The target was a bacterial DUF1971 domain-containing protein: MTAPLPYRSTPVFDEETLPAALRASHSTKAGTWGLIRVIEGELKLTFPETGRTLLLAPGSPGQVNPGEIHFVTPLGPMRMQVDFHSLPPLPA

The starting binder was a nanobody, numbered here sequentially rather than by an antibody scheme: QLQLVESGGGLVQAGGSMRLSCAASRNIIDYDTGWHRQAPGKQRELVAKIVNDRTIYADSVKGRFTISRDNTKNTVYLQMNSLKVEDTAVYYCAALDRDTLEEYWGQGTQVTVSS

Backbone model:
Amino acid sequence: MTAPLPYRSTPVFDEETLPAALRASHSTKAGTWGLIRVIEGELKLTFPETGRTLLLAPGSPGQVNPGEIHFVTPLGPMRMQVDFHSLPPLPA
Amino acid sequence: QLQLVESGGGLVQAGGSMRLSCAASRNIIDYDTGWHRQAPGKQRELVAKIVNDRTIYADSVKGRFTISRDNTKNTVYLQMNSLKVEDTAVYYCAALDRDTLEEYWGQGTQVTVSS
Repeated sequence: MTAPLPYRSTPVFDEETLPAALRASHSTKAGTWGLIRVIEGELKLTFPETGRTLLLAPGSPGQVNPGEIHFVTPLGPMRMQVDFHSLPPLPA
Repeated sequence: QLQLVESGGGLVQAGGSMRLSCAASRNIIDYDTGWHRQAPGKQRELVAKIVNDRTIYADSVKGRFTISRDNTKNTVYLQMNSLKVEDTAVYYCAALDRDTLEEYWGQGTQVTVSS
């Protein structure tokens, strides 16, 4: 089984280049899933509307559904990338 | 490239009001937009932003400032009421492209609140 292909991926961000807007409440475009992948280090993903948090690390990505308010917090030096999808990227 | 130009800053007495405008060089419907400020000797801080038709404000400005956006004019506004000397700062408009996560900043407009 091959993983779904994103229609766009961001550049790699680190703890210094991560946009300010992603550090505070953010959402994807309508109809768009985000898959947050950590290449190195650790990143906390927070969903303030529910209080849910996920620890993201290499091999442990986080999914953001369309319209979900979220933000990310680096837990030290890290490198990450976001893939954008038109369908849910993670298996059910 | 998205260009952002702030206007409306200047000198105002404490207790007064001021409205800032941020003109974007193109349609901003697919951007998250907001205002940040930087006081002398301090780090730049979020003032207000718009996400999913929700507004988010720094605690220090809640009840006094109102962010709004007019997509037909590609313009973001910050209405500042009950101004205090501690609101003195350079105010920056910021926009994030939701498709690429590229972030754009204006050059800033000075707001000075005198006692």

The site on the target combined a helical stretch (Ala20 to Leu22), a loop running through His26, Ser27 and Lys29, and a largely nonpolar patch formed by Thr10, Phe13, Leu22, Val82 and Phe84. The binder's CDR3 set Leu101 on that patch and Leu96 and Glu103 against the helix, while CDR1 and CDR2 met the loop. Nothing here was measured experimentally; all structures and outcomes were computed.

Round 1 put tyrosine in place of the binder's Leu101. Predicted binding was better than that of the starting design, and the variant became the incumbent, the design to build on and beat. The tyrosine kept most of leucine's contacts, giving up the target's Phe13 but reaching His26. A broad aromatic ring probably bridged patch and loop better than a shorter, branched side chain.

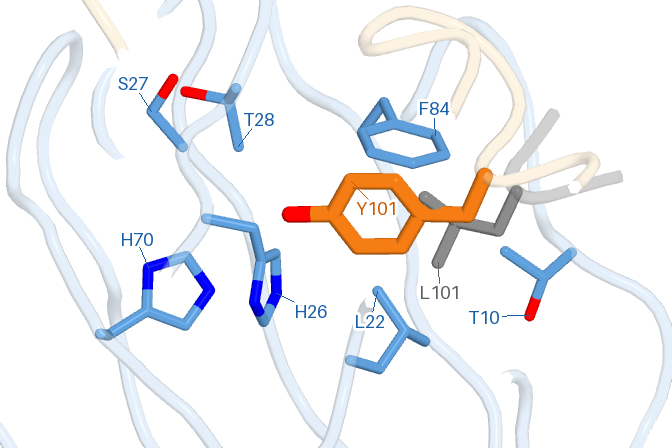
Tyrosine (orange) in place of Leu101 (gray), with target residues including Leu22, His26 and Phe84 in blue. These views use one predicted model apiece and draw its polar contacts as dashes; only those that persist from model to model count as bonds in the text.

Round 2 tried leucine in place of Arg54 in CDR2 and isoleucine in place of Leu96. The prediction was far worse. Arg54 had formed a salt bridge with the target's Glu49, and Leu96 had rested against its Ala21, Leu22 and His26. The variant could not be placed reliably, so either the lost charge or the altered branching could have been responsible.

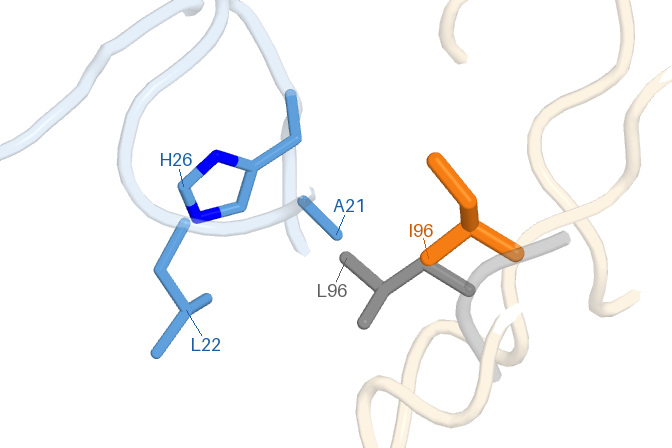
Isoleucine in place of Leu96, beside the target's Ala21, Leu22 and His26.

Round 3 combined tyrosine in place of Leu96 with leucine in place of Thr100. Predicted affinity sank far below the incumbent's, and no dependable complex emerged. Both side chains grew, one beside the target's helix and one beside its Arg8, so crowding was a plausible cause.

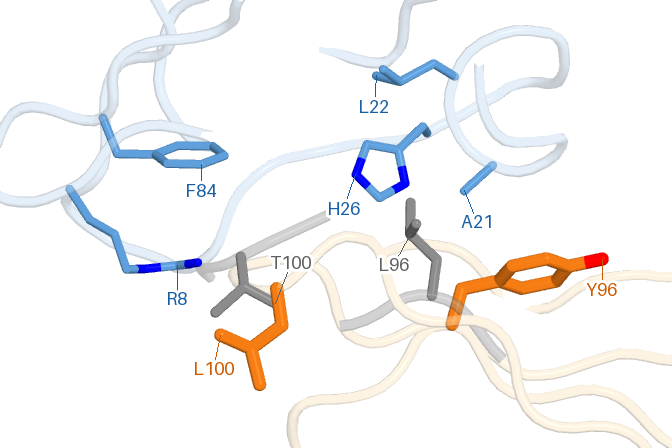
Leucine in place of Thr100 and tyrosine in place of Leu96, near the target's Arg8, Leu22 and His26.

Round 4 placed tyrosine at the binder's Glu103. This variant was expected to bind far worse. Glutamate had hydrogen-bonded to the backbone of the target's Ala20 and Ala21, whereas tyrosine merely leaned on Ala21. A carboxylate suits the exposed backbone NH groups at the start of a helix, which may explain why a ring was a poor replacement.

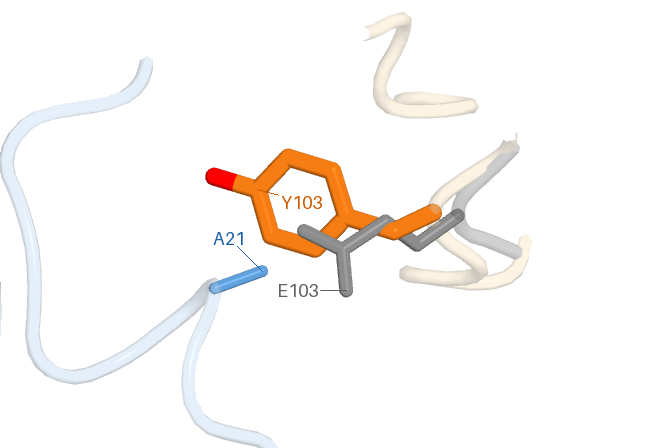
Tyrosine in place of Glu103 by the target's Ala21, with the old binder laid onto the new pose.

Round 5 introduced tyrosine in place of Asn52 in CDR2 and phenylalanine in place of Tyr101. The pair strengthened modelled binding and was carried forward. Position 52 traded a hydrogen bond to the backbone of the target's Gly67 for packing against Ser27, Ala30 and Gly67. Phe101 kept tyrosine's contacts and added the target's Thr28. The wider packing may have helped, though neither substitution could be credited alone.

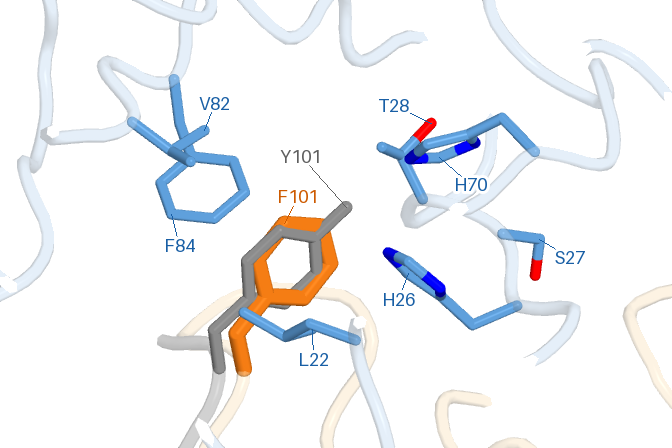
Phenylalanine in place of Tyr101, among the target's Leu22, His26, Thr28 and Phe84.

Round 6 tested tyrosine in place of Glu103 on the new incumbent. Computed binding was far worse, with no trustworthy pose. The substitution removed glutamate's hydrogen bond to the backbone of the target's Ala21, again suggesting that this polar anchor mattered.

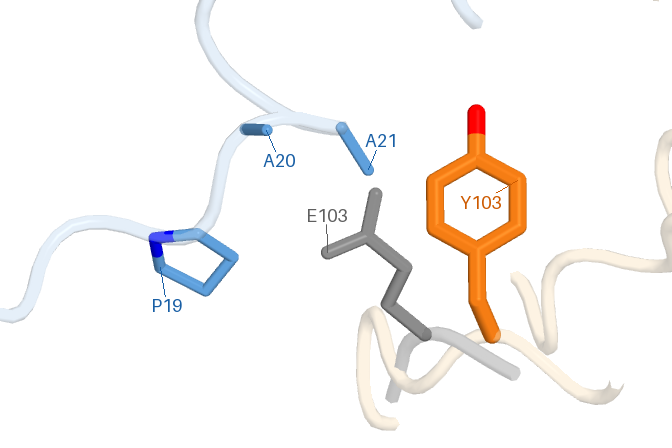
Tyrosine in place of Glu103, near the target's Pro19, Ala20 and Ala21.

Round 7 paired glutamine in place of Tyr52 with tyrosine in place of Asp99 in CDR3. The predicted result was far worse. Asp99 had hydrogen-bonded to the target's Tyr7 and lain against Lys29, a natural partner for an acid. Losing that charge or the ring at position 52 might have hurt, but the modelled complex was too uncertain to tell.

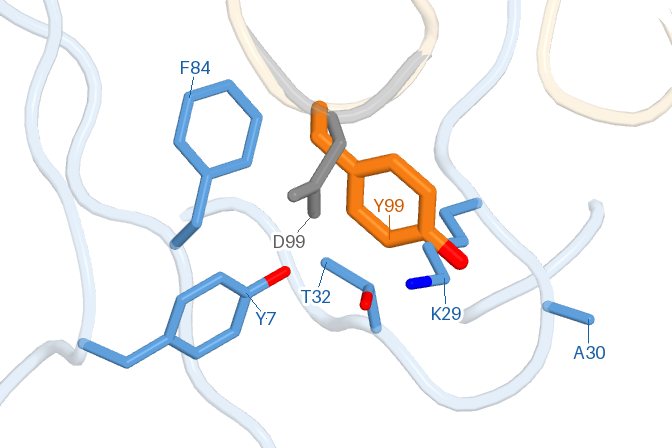
Tyrosine in place of Asp99 near the target's Tyr7 and Lys29, with the variant laid onto the earlier design's pose.

Round 8 put serine in place of Asp32 in CDR1. Expected affinity fell far below the incumbent's, and the binder found no convincing position. Aspartate had hydrogen-bonded to both the backbone and the side chain of the target's Ser27. Serine, shorter and uncharged, probably could not hold the loop in the same way.

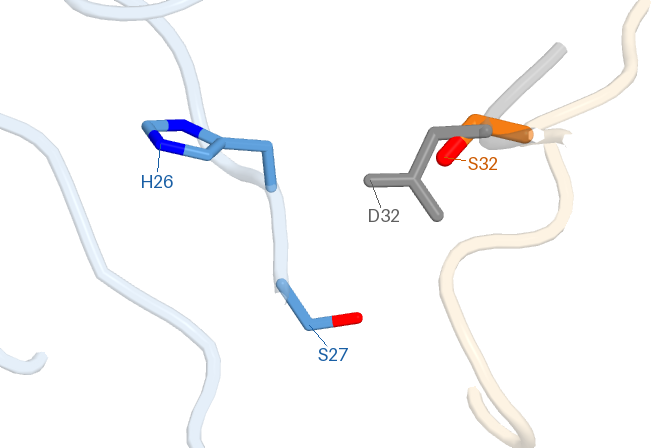
Serine in place of Asp32, beside the target's His26 and Ser27.

Round 9 brought histidine in place of Tyr52 and methionine in place of Leu96. The variant was predicted to bind far worse. The old residues had covered the target's loops at Ser27 and Gly67 and its helix at Ala21 and Leu22, respectively. A smaller ring and a more flexible chain may have packed less well, but no reliable structure was available to show it.

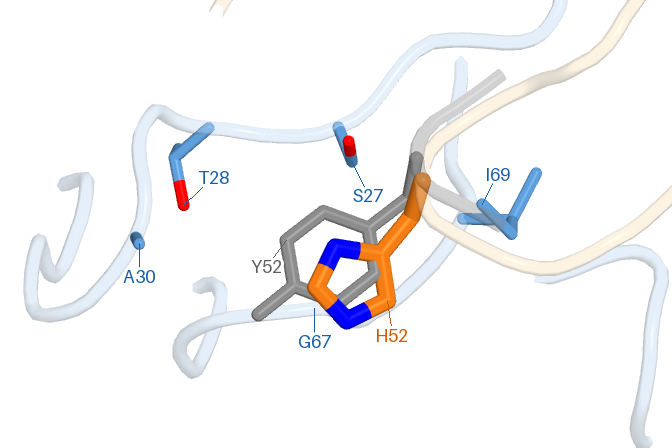
Histidine in place of Tyr52, near the target's Ser27, Ala30 and Gly67.

Round 10 used glutamine in place of Asp32 and valine in place of Phe101. Together they weakened predicted binding. Glutamine touched the target's His26 without aspartate's hydrogen bonds to Ser27. Valine reached only the target's Pro19 and Leu22, apparently too small to extend to Val82 and Phe84. Either loss could have accounted for the decline.

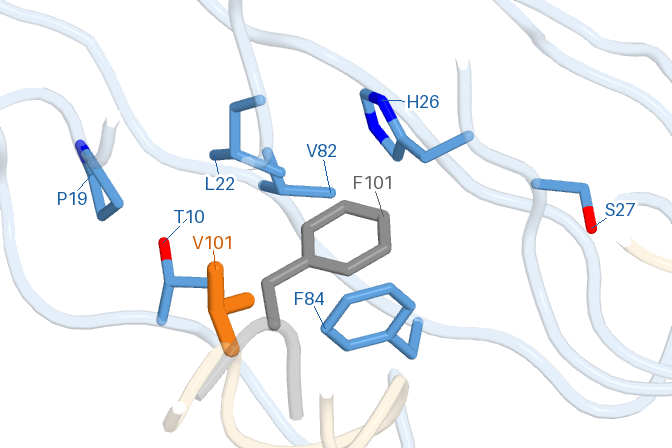
Valine in place of Phe101, with the target's Pro19, Leu22, Val82 and Phe84.

Round 11 changed CDR2, with serine in place of Val51 and tyrosine in place of Arg54. Modelled binding was worse than the incumbent's. Serine lost valine's packing against the target's Ser25 to Ser27 and Ile69, while tyrosine exchanged the Glu49 salt bridge for contacts with His26 and Ser27. The binder shifted and its Asp32 let go of Ser27, so the new contacts seemingly did not repay the losses.

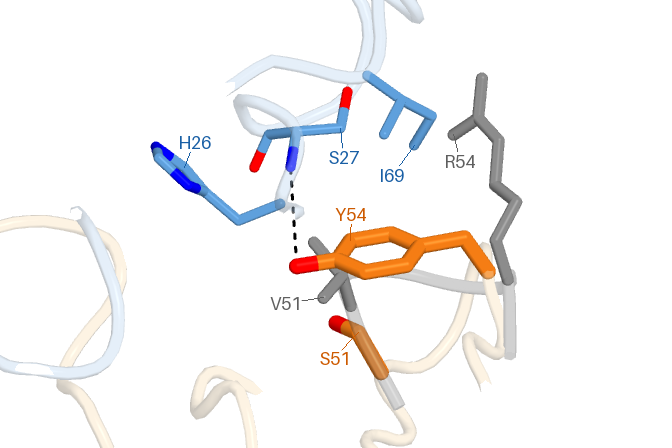
Tyrosine in place of Arg54 and serine in place of Val51 near the target's His26, Ser27 and Ile69, with the old binder laid onto the new pose.

Round 12 tried leucine in place of Tyr52 and glycine in place of Asp99. The prediction came out worse. Leucine still lay against the target's Ser27 and Gly67, but glycine only grazed Tyr7 and Lys29 and lost the hydrogen bond to Tyr7. Having no side chain, glycine may also have loosened CDR3.

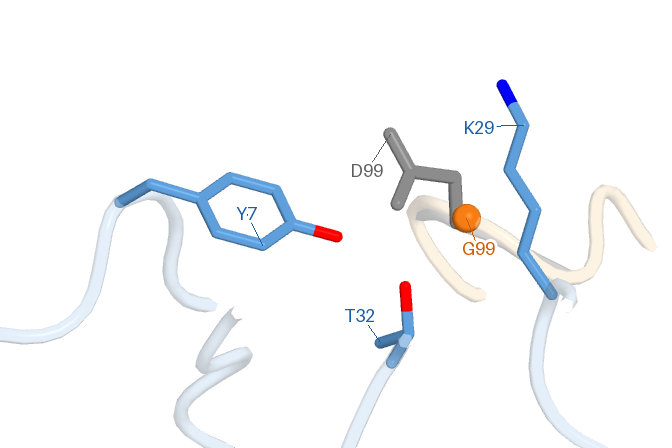
Glycine in place of Asp99, near the target's Tyr7, Lys29 and Thr32.

Round 13 put valine in place of Thr100 in CDR3. Computed affinity dropped below the incumbent's. The swap replaced a hydroxyl with a methyl group while preserving the shape. Both residues rested on the target's Arg8, so the contacts did not explain the result.

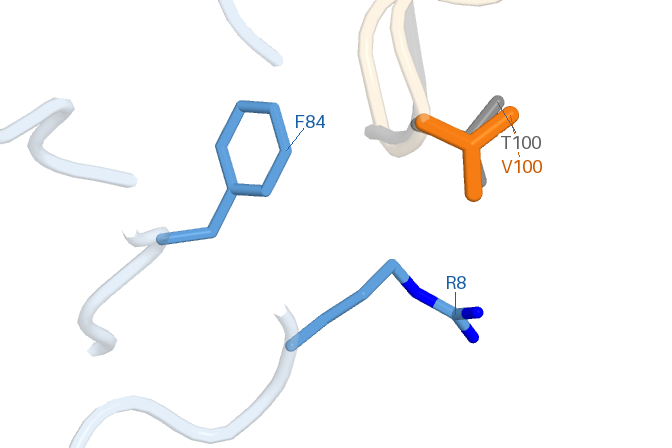
Valine in place of Thr100, beside the target's Arg8 and Phe84.

Round 14 combined serine in place of Arg98 with asparagine in place of Asp99, both in CDR3. The variant was expected to bind far worse. Asparagine kept the hydrogen bond to the target's Tyr7, but position 98 lost its bonds to Ser27 and the Lys29 backbone. The binder's Asp32 and Tyr52 also parted from Ser27, suggesting a wider loss of grip on that loop.

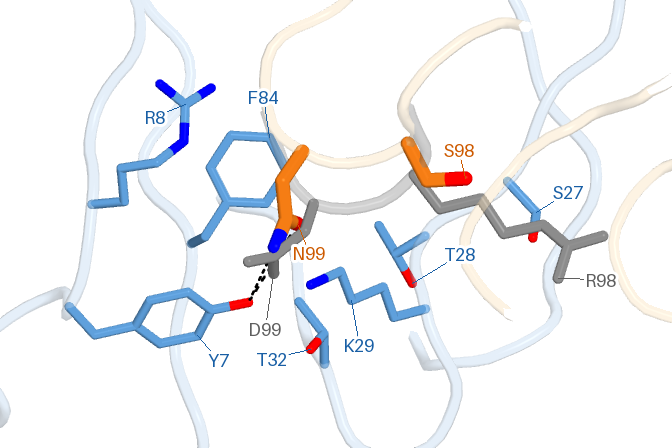
Asparagine in place of Asp99 and serine in place of Arg98, with the target's Tyr7, Ser27, Thr28 and Lys29.

Round 15 introduced glutamate in place of Asp32 and tyrosine in place of Phe101. These made predicted binding stronger, and both entered the incumbent. The longer acid kept a hydrogen bond to the backbone of the target's Ser27 and gained one to His26. Tyrosine also bonded to His26 while covering the nonpolar patch, now including Phe13. Engaging the histidine from both CDR1 and CDR3 may have been the advantage.

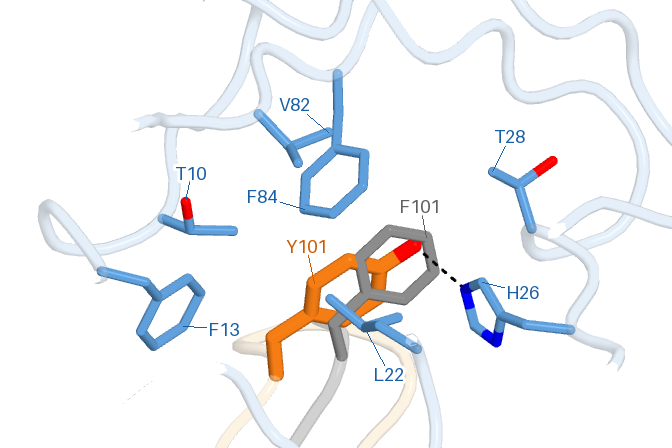
Tyrosine in place of Phe101, among the target's Phe13, Leu22, His26 and Phe84.

Round 16 put asparagine in place of Tyr52 and glutamine in place of Arg98. Modelled binding was better than the incumbent's, and both were kept. Tyr52 had by then only brushed the target's Ala30 and Gly67, whereas asparagine hydrogen-bonded to the Thr28 backbone. Glutamine gave up arginine's backbone bonds but stayed against the target's Lys29. Removing a positive charge beside that lysine may have helped, although the two effects were not separated.

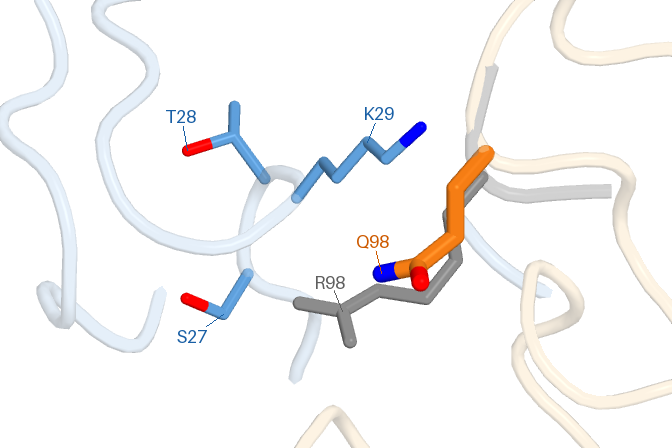
Glutamine in place of Arg98, beside the target's Ser27, Thr28 and Lys29.

Round 17 paired glycine in place of Asp99 with leucine in place of Tyr101. The computed outcome was far worse. Glycine forfeited a salt bridge to the target's Lys29 and a hydrogen bond to Arg8, while leucine covered the nonpolar patch but missed His26. Nonpolar coverage apparently could not make up for those polar links.

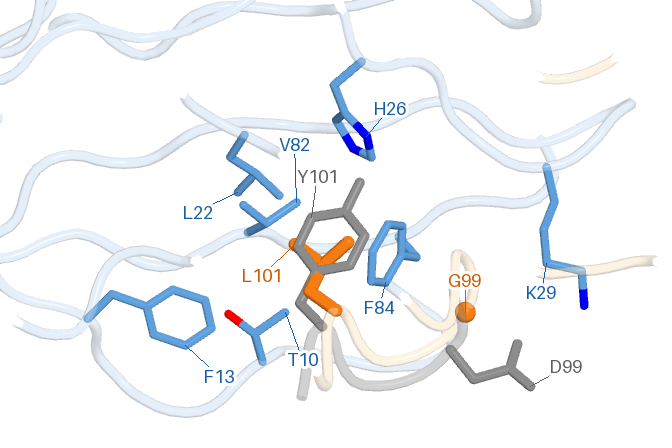
Leucine in place of Tyr101 and glycine in place of Asp99, with the target's Phe13, His26, Lys29 and Phe84.

Round 18 tested serine in place of Val51 alone. Predicted affinity stayed about level, and the incumbent was retained. Valine's contact with the target's Ser27 disappeared, as did the salt bridge from the binder's Arg54. However, Arg54 now bonded to Ser27 and the neighbouring Asp53 reached the target's Ala30, which perhaps compensated.

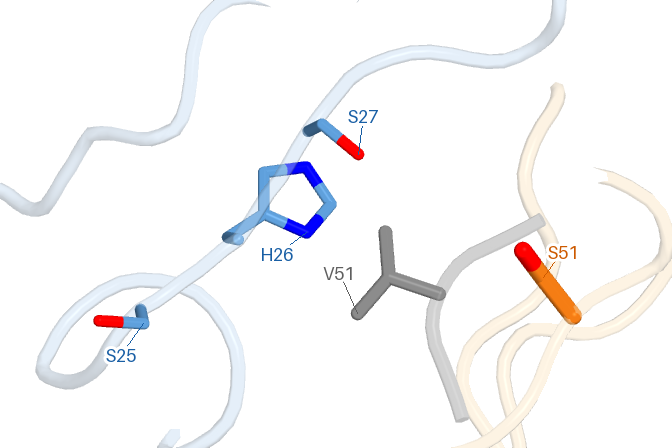
Serine in place of Val51, near the target's Ser25, His26 and Ser27.

Round 19 used aspartate in place of Glu32 and leucine in place of Tyr101. The variant was predicted to bind worse. Aspartate preserved a hydrogen bond to the target's His26, but leucine neither bonded to that residue nor lay against it. This fitted round 1's preference for the ring, though the shorter acid may have contributed.

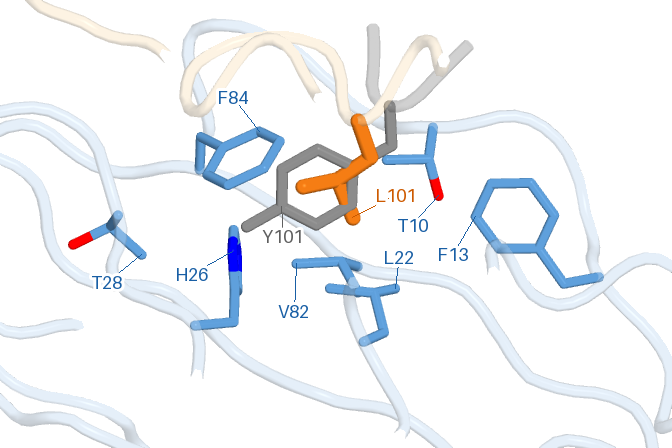
Leucine in place of Tyr101, among the target's Phe13, Leu22, His26 and Phe84.

The best design overall was the incumbent from round 16: QLQLVESGGGLVQAGGSMRLSCAASRNIIDYETGWHRQAPGKQRELVAKIVNDRTIYADSVKGRFTISRDNTKNTVYLQMNSLKVEDTAVYYCAALDQDTYEEYWGQGTQVTVSS

It carried glutamate in place of Asp32, glutamine in place of Arg98 and tyrosine in place of Leu101, with position 52 back at its original asparagine. Its predicted binding was far better than the starting design's, and its interface was modelled with confidence.

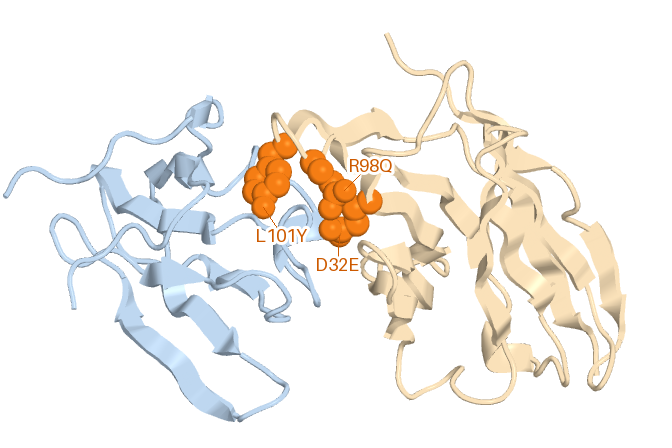
The whole final complex, with the target pale blue, the binder pale orange and the side chains that differ from the start as orange spheres.

Against this target, the predictions favored an aromatic residue at binder position 101, spanning the nonpolar patch and His26, and an acid at position 32 to hold the loop at His26 and Ser27. Tyrosine with glutamate was the best pairing tried. They also favored the binder's Glu103 against the helix backbone, Asp99 beside the target's Lys29, threonine at 100 and leucine at 96, although positions 96 and 99 were only ever changed alongside others. Neutral amides at 52 and 98 did well together, Arg54 seemed worth keeping on the evidence of paired changes, and position 51 tolerated serine.

The predictions argued against tyrosine at 103, an uncharged residue at 32 or 99, valine at 100, and a smaller aliphatic side chain at 101. Overall, they favored a ring on the target's nonpolar patch, surrounded by acidic side chains that reached the backbone and polar groups at its edge.